# A Two-Helix Minibinder Against a Nudix Hydrolase Domain

Let's begin with the surface the binder covered. It was a patch of helices, with strands and loops alongside, on a Nudix hydrolase domain-containing protein from Pseudonocardiaceae, and it mixed nonpolar side chains with charged ones.

Here is the target: MTMSPSTASPAHTADIVLFARGADRVLRVLLIQRAADSDAFPGHWALPGGYLDPGESAEDAARRELTEETGLASPPDLVQVGRYDTQGRDPRGPVVSTAYAAMLGETIPPQAGDDAHAAEWVPVLFAFTERDLAFDHDRILADALRTLRHVIEGT

And here is the starting binder, 94 residues long: EEEEREELEKEIDIIPRMMNFLVFEIAYLRYLRRLIRDIRRRRRRREEEEEEEERLEEELIEKEAYYYKEYKKYFKEYKKLMAKKAKFYKAKKR

The predicted pose of the binder on its target:
């Protein structure tokens, strides 16, 4: 059997890990809660993100989805965290995600969009274990912490 | 009164730094667990190697659980201190 990931174009999503410290100086990550009627991970918490539009770069999609789902303006400097293509990571089919990360200066209150049930700044460790993250977003979050460690520690 | 404020503020500063340390440690432990899972998916390994990899993965899981438990304790304490700070500043604004 010949297996090749390049024989068909998988669907592509972009995700964004946005960190900030609140007034309490606790490091938090911005999460959205998926709609209760979602076809994958209904009601689970997730990183902001979604499918690319036709012709859209992954970075532009991450910025657009952040604003659509949370009302927050995208940071000017996103750092690419990685590309996530593990088979089965997305139950909807062969989906590859490109993830980005940034650090904001403060926890600007989000406004959940029509497609999200809620949006919230969550203490990072609770995001790992108490929010039951969708897809492989716990892996993406851990990778983002490593990628941005020096930025986060400098605040 | 001013000494009490300074003591409270010092306690409030320390706890988030300890929580940050635990967050980064947990992120590193999850990275190591992924490396071990990738190794374990290889098909050409000896039984002794597989047992050692399993034991190491179990150790990392236990350490992660310990750090998560410690983080929860610090977070609960921190919430109490922040509530105390809020009441202190309310009383003072009169």
């Amino acid at each position: 059997m010949t297996m090749s990931p390049s024989t068909a174009s998988p669907a592509h999503t972009a995700d964004i890990v946005l960190f900030a410290r609140g007034a309490d100086r606790v490091l938090r990550v911005l999460l959205i809660q998926r709609a209760a009627d979602s076809d994958a991970f209904p009601g689970h918490w997730a990183l902001p993100g979604g499918y690319l539009d036709p012709g859209e770069s992954a970075e532009d999609a991450a910025r657009r989805e952040l604003t659509e789902e949370t009302g927050l303006a995208s940071p000017p400097d996103l750092v690419q965290v990685g590309r996530y293509d593990t088979q089965g990571r997305d139950p909807r089919g062969p989906v590859v995600s490109t993830a980005y990360a940034a650090m904001l200066g403060e926890t600007i209150p989000p406004q959940a969009g029509d497609d999200a049930h809620a949006a919230e700044w969550v203490p990072v460790l609770f995001a790992f274990t108490e929010r039951d993250l969708a897809f492989d977003h716990d892996r993406i979050l851990a990778d983002a912490l490593r990628t941005l460690r020096h930025v986060i520690e400098g605040t | 009164e001013e000494e009490e404020r300074e003591e409270l503020e010092k306690e409030i500063d320390i706890i988030p730094r300890m929580m940050n340390f635990l967050v980064f440690e947990i992120a590193y432990l999850r990275y190591l667990r992924r490396l071990i899972r990738d190794i374990r998916r290889r098909r050409r390994r000896r039984e002794e190697e597989e047992e050692e990899e399993e034991r190491l993965e179990e150790e990392l899981i236990e350490k992660e659980a310990y750090y998560y438990k410690e983080y929860k304790k610090y977070f609960k304490e921190y919430k109490k201190l922040m509530a105390k700070k809020a009441k202190f500043y309310k009383a003072k604004k009169r």

Every structure and binding effect here was computed, and only experiments could confirm them. In each round, a script mutated the running best, and the result was compared with that design. Mutations always refer to the binder.

## The target's helical face

Round one was Y68->H, on the binder's second helix. The tyrosine lay against target L125, F126, T129 and E130, hydrogen bonding to T129 and E130. The mutation was predicted to improve binding, and it entered the running best. Histidine touched only L125 and T129, without those hydrogen bonds, while binder K72 reached target L125. Perhaps the smaller ring let the helices settle differently, but the contacts offered no clear explanation.

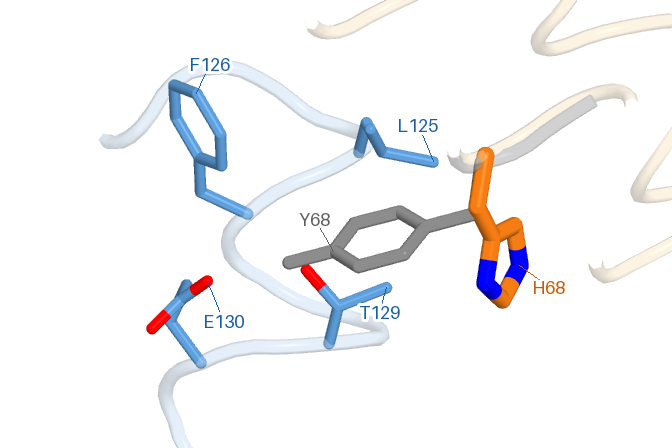
Y68->H is shown beside target L125, F126, T129 and E130, with the old side chain gray, the new one orange and the target's residues blue. Each close-up shows one of several predicted models, with close polar atoms joined by dashes; the text follows the consensus of the predictions, so the two can differ.

Round two took us to the first helix with Y31->F, where the tyrosine rested on target R146. This was predicted to be neutral, so Y31 stayed. Phenylalanine met the same arginine, suggesting that the hydroxyl added little.

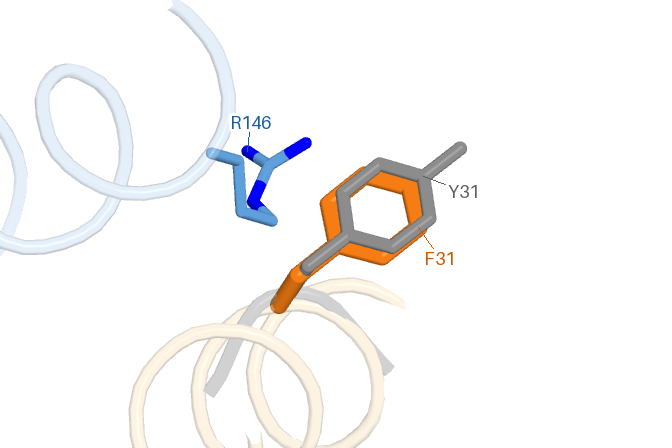
Y31->F is shown next to target R146.

Round three was I26->V. In the running best, this isoleucine leaned on target F128. The variant was predicted to bind better and was carried forward. Valine, one carbon smaller, sat against target L125 instead. Binder H68 now reached target F128, and binder Y71 gained contact with target P123 and a hydrogen bond to the backbone of target V124. Trimming the side chain may have made room for the second helix, outweighing a lost salt bridge between binder D13 and target R25.

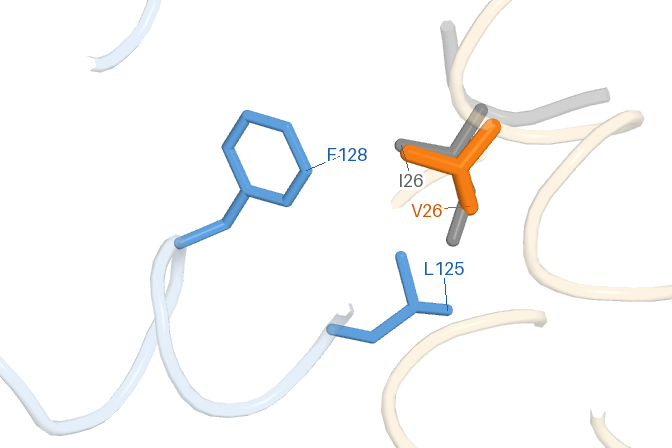
I26->V is shown with target L125 and F128.

## The charged borders

Round four brought N20->D, at an asparagine that only grazed target R21, L27, I152 and E153. It was predicted to impair binding severely and was dropped. The aspartate formed a salt bridge with R21, but binder Y71 lost its hydrogen bond to the target backbone. Those contacts hardly explained so large a setback.

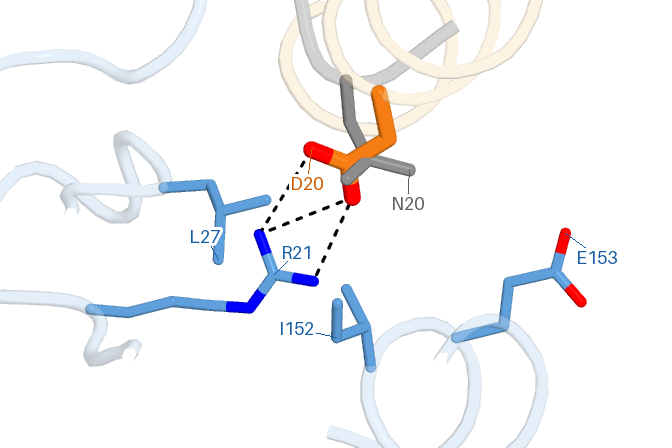
N20->D is shown among target R21, L27, I152 and E153.

Round five tried R30->H. The arginine lay across target F128 and A142 and formed a salt bridge with target D138. By the model, the variant was about as likely to bind, and R30 remained. Histidine kept F128 and A142 without the salt bridge, so packing may have mattered more here than charge.

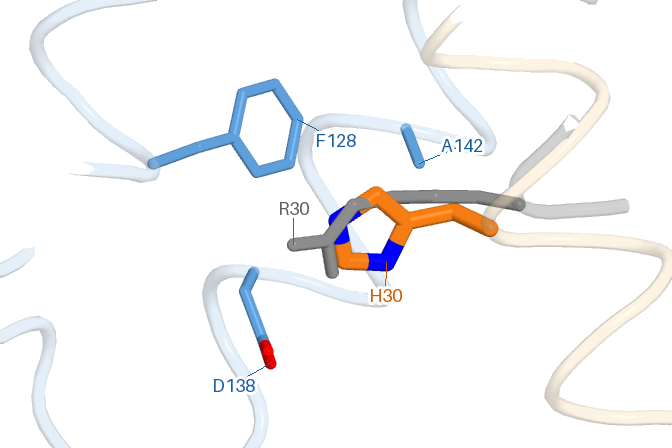
R30->H is shown with target F128, D138 and A142.

Round six combined N20->D, R34->Y and F75->Y. Binder N20 still only brushed the target, R34 pressed against the like-charged target R139, and F75 covered target P123 and F126. Together, the mutations were predicted to boost binding, and all three joined the running best.

Binder D20 paired with target R21, and Y75 kept the phenylalanine's partners. Binder Y34 lay against target D138 and R139, hydrogen bonding to D138, while binder D38 gained a salt bridge with R139. Relief of the repulsion between arginines was a plausible contributor, though no variant isolated it. Notice that N20->D, so costly alone in the prediction, fitted into a favorable combination here.

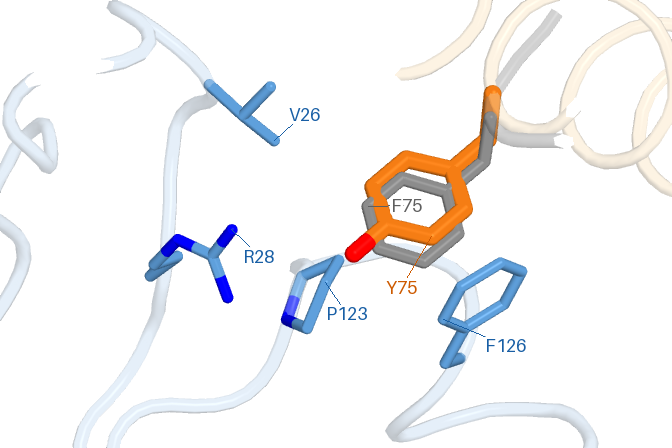
F75->Y is shown with target V26, R28, P123 and F126.

Round seven was K79->Q, at a lysine with no lasting hold on the target. Predicted binding was essentially unchanged, and the lysine stayed. Glutamine merely skimmed target D24, probably too lightly to matter.

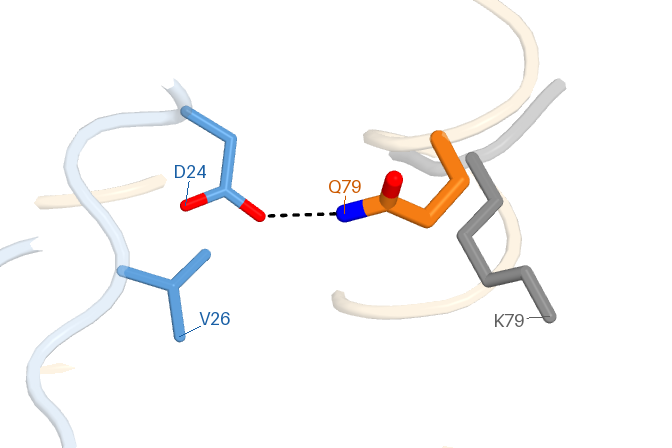
K79->Q is shown near target D24 and V26.

Round eight made R30->Q, where the arginine still touched target F128 and A142 and paired with target D138. This design was less likely to bind, by the model, and was set aside. Glutamine held only A142. Binder V26 also lost target F128, and binder Y34 let go of D138, hydrogen bonding to target R139 instead. The likely cost was a loosening of this whole cluster.

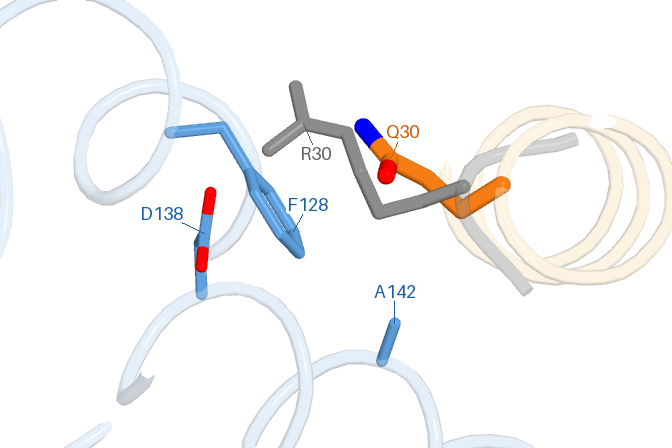
R30->Q is shown beside target F128, D138 and A142.

Round nine repeated R30->H, replacing that same arginine on target F128, D138 and A142, now with binder Y34 nearby. The mutation was again predicted to be neutral and was not kept. Histidine touched all those partners and hydrogen bonded to D138. Its flat ring apparently covered the patch in a way glutamine had not.

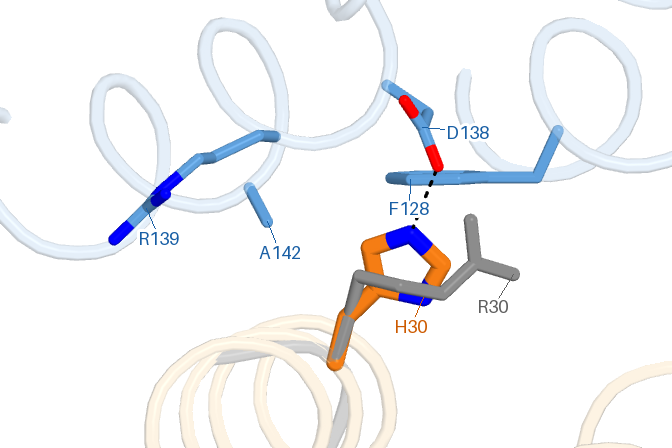
R30->H is shown with target F128, D138, R139 and A142.

## The nonpolar patch around target L125 and F126

Round ten grouped D20->N, V26->A and Y75->I. Binder D20 had paired with target R21, binder V26 had touched target L125 and F128, and Y75 had covered target P123 and F126. The set was predicted to diminish binding, so the running best stood.

Asparagine made a hydrogen bond to R21 in place of the salt bridge, alanine reached only L125, and isoleucine kept F126 but traded P123 for target V26. Binder Y71 and Y78 also lost their hydrogen bonds to the target backbone. Thinner packing may have contributed, but we cannot blame any single mutation.

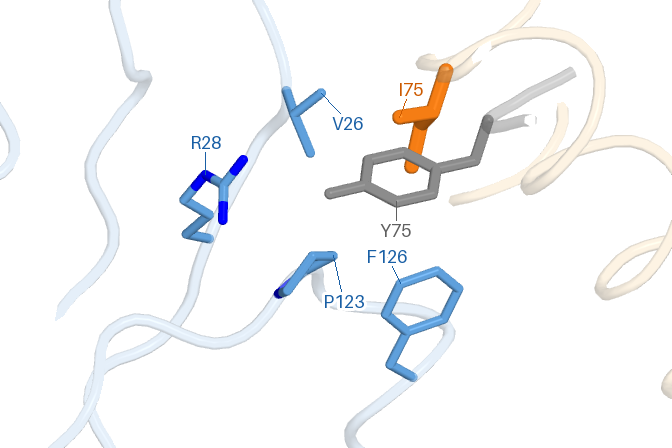
Y75->I is shown with target V26, R28, P123 and F126.

Round eleven combined V26->Y, R30->H and K72->L. The valine sat on target L125 and F128, the arginine on target F128, D138 and A142, and the lysine on target F126. The design was predicted to bind about as well, and none of the mutations was retained. Tyrosine extended to target T129, histidine hydrogen bonded to D138, and leucine stayed on F126. Gains may have been offset elsewhere, since binder F24, H68 and Y71 each gave up some contact.

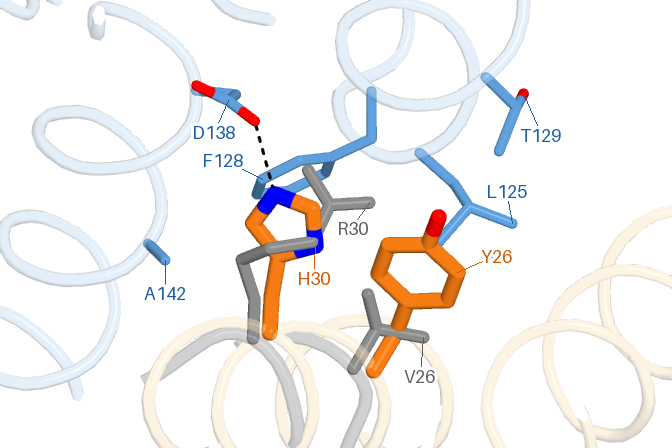
R30->H and V26->Y are shown with target L125, F128, T129, D138 and A142.

## The second helix's tail and the loop at target D24

Round twelve reversed a charge with K87->E, at a lysine that had no regular partner on the target. The swap was predicted to be neutral, and K87 remained. Glutamate found no partner either, presumably because the position lay too far from the interface.

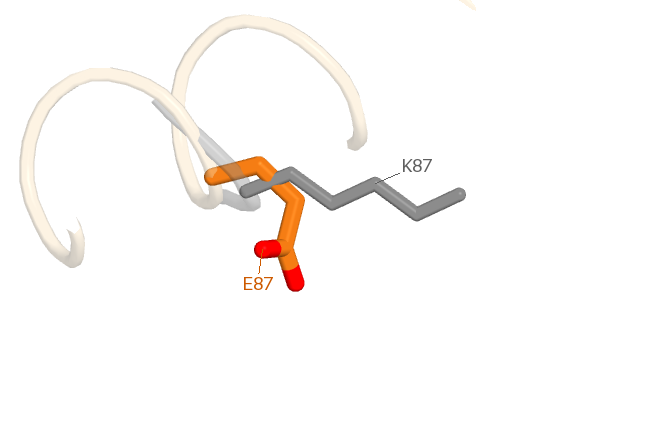
K87->E is shown with no target residue close enough to draw.

Round thirteen was Y78->M. The tyrosine rested on target D24 and V26 and hydrogen bonded to the backbone of D24. By the model, binding was about equally likely, and the running best was unchanged. Methionine kept only the packing against D24. Binder M82 also met D24, and binder Y75 hydrogen bonded to target R28, which may have compensated.

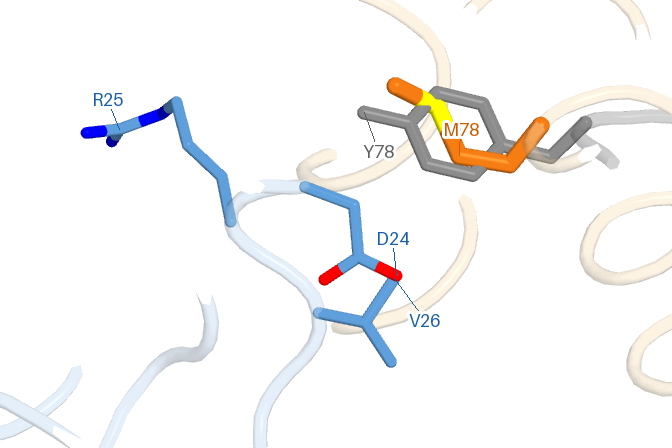
Y78->M is shown beside target D24, R25 and V26.

Round fourteen tried Y78->H, at the same tyrosine over target D24 and V26. This too was predicted to leave binding much as it was, and Y78 stayed. Histidine preserved the packing and backbone hydrogen bond at D24 but lost target V26. Since methionine fared similarly without that bond, it seemed dispensable.

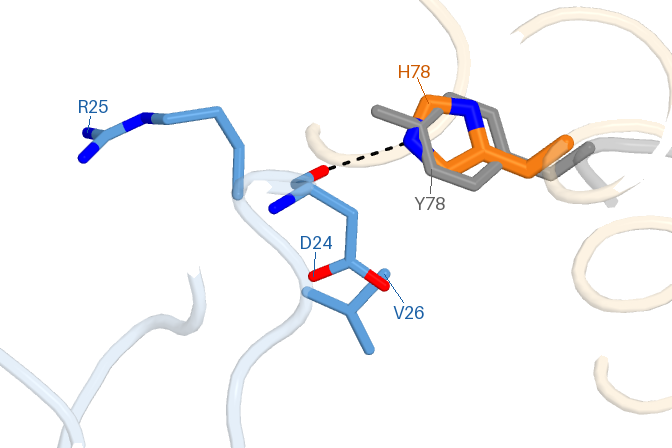
Y78->H is shown beside target D24, R25 and V26.

## Aromatic contacts on the target's helices

Round fifteen removed a hydroxyl with Y71->F. The tyrosine lay on target P123, L125 and F126 and hydrogen bonded to the backbone of target V124. The mutation was predicted to be neutral and was not adopted. Phenylalanine lost that bond and P123 but held L125 and F126, suggesting that the ring did most of the work.

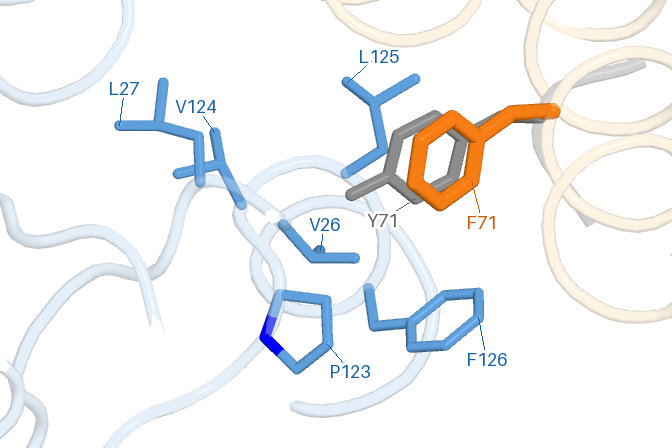
Y71->F is shown with target V26, L27, P123, V124, L125 and F126.

Round sixteen joined F24->Y, R30->K and Y71->I. Binder F24 nestled among target L145, R149, I152 and E153; R30 engaged target F128, D138 and A142; and Y71 spanned target P123 through F126. The combination was predicted to be strongly deleterious and was discarded.

The new tyrosine kept only L145 and R149, lysine only F128, and isoleucine only L125. Binder V26 and H68 also came off target L125. Packing had thinned along both helices, which probably explained the result, although each mutation's share remained unknown.

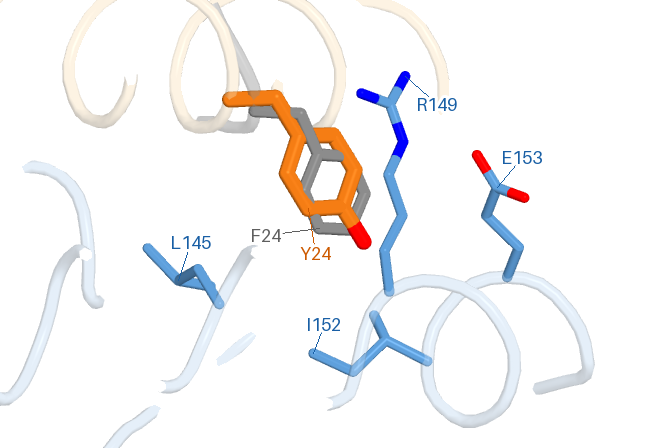
F24->Y is shown among target L145, R149, I152 and E153.

## The whole interface

The overall best was the design from round six, carrying Y68->H, I26->V, N20->D, R34->Y and F75->Y. It was predicted to bind far better than the start, and its interface was modelled with confidence.

Here is its sequence: EEEEREELEKEIDIIPRMMDFLVFEVAYLRYLRYLIRDIRRRRRRREEEEEEEERLEEELIEKEAYYHKEYKKYYKEYKKLMAKKAKFYKAKKR

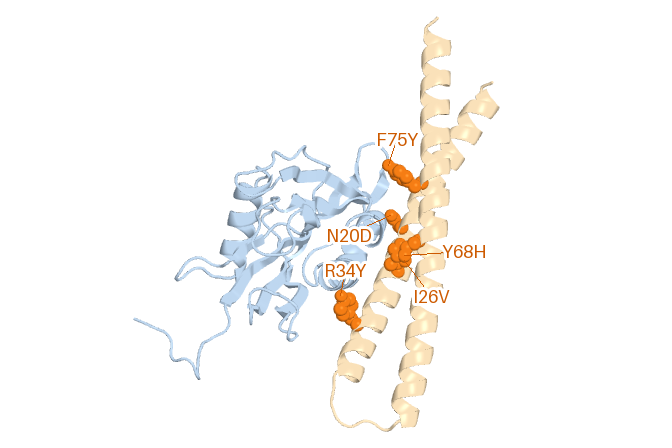
The whole final complex is shown with the target pale blue, the binder pale orange and the side chains that differ from the start as orange spheres.

So what did this target want? The predictions favored close packing over its nonpolar patch from P123 to F128. On the binder, that meant a compact valine at 26, histidine over tyrosine at 68, and aromatic rings at 71 and 75. Binder V23, F24 and A27 covered the area around target L145, although none was tested alone. Binder position 30 suited arginine or histidine, each spanning target F128 and A142. At the borders, the favored design set binder D20 against target R21, and binder Y34 and D38 near target R139. Binder positions 78, 79 and 87 tolerated the changes tried, and the hydroxyls at 31 and 71 appeared optional.

The predictions argued against glutamine at binder position 30, aspartate at 20 introduced on its own, and combinations that thinned the packing while replacing the ring at 71 or 75 with isoleucine. They favored keeping the nonpolar surface covered, and an added salt bridge was no guarantee of better predicted binding.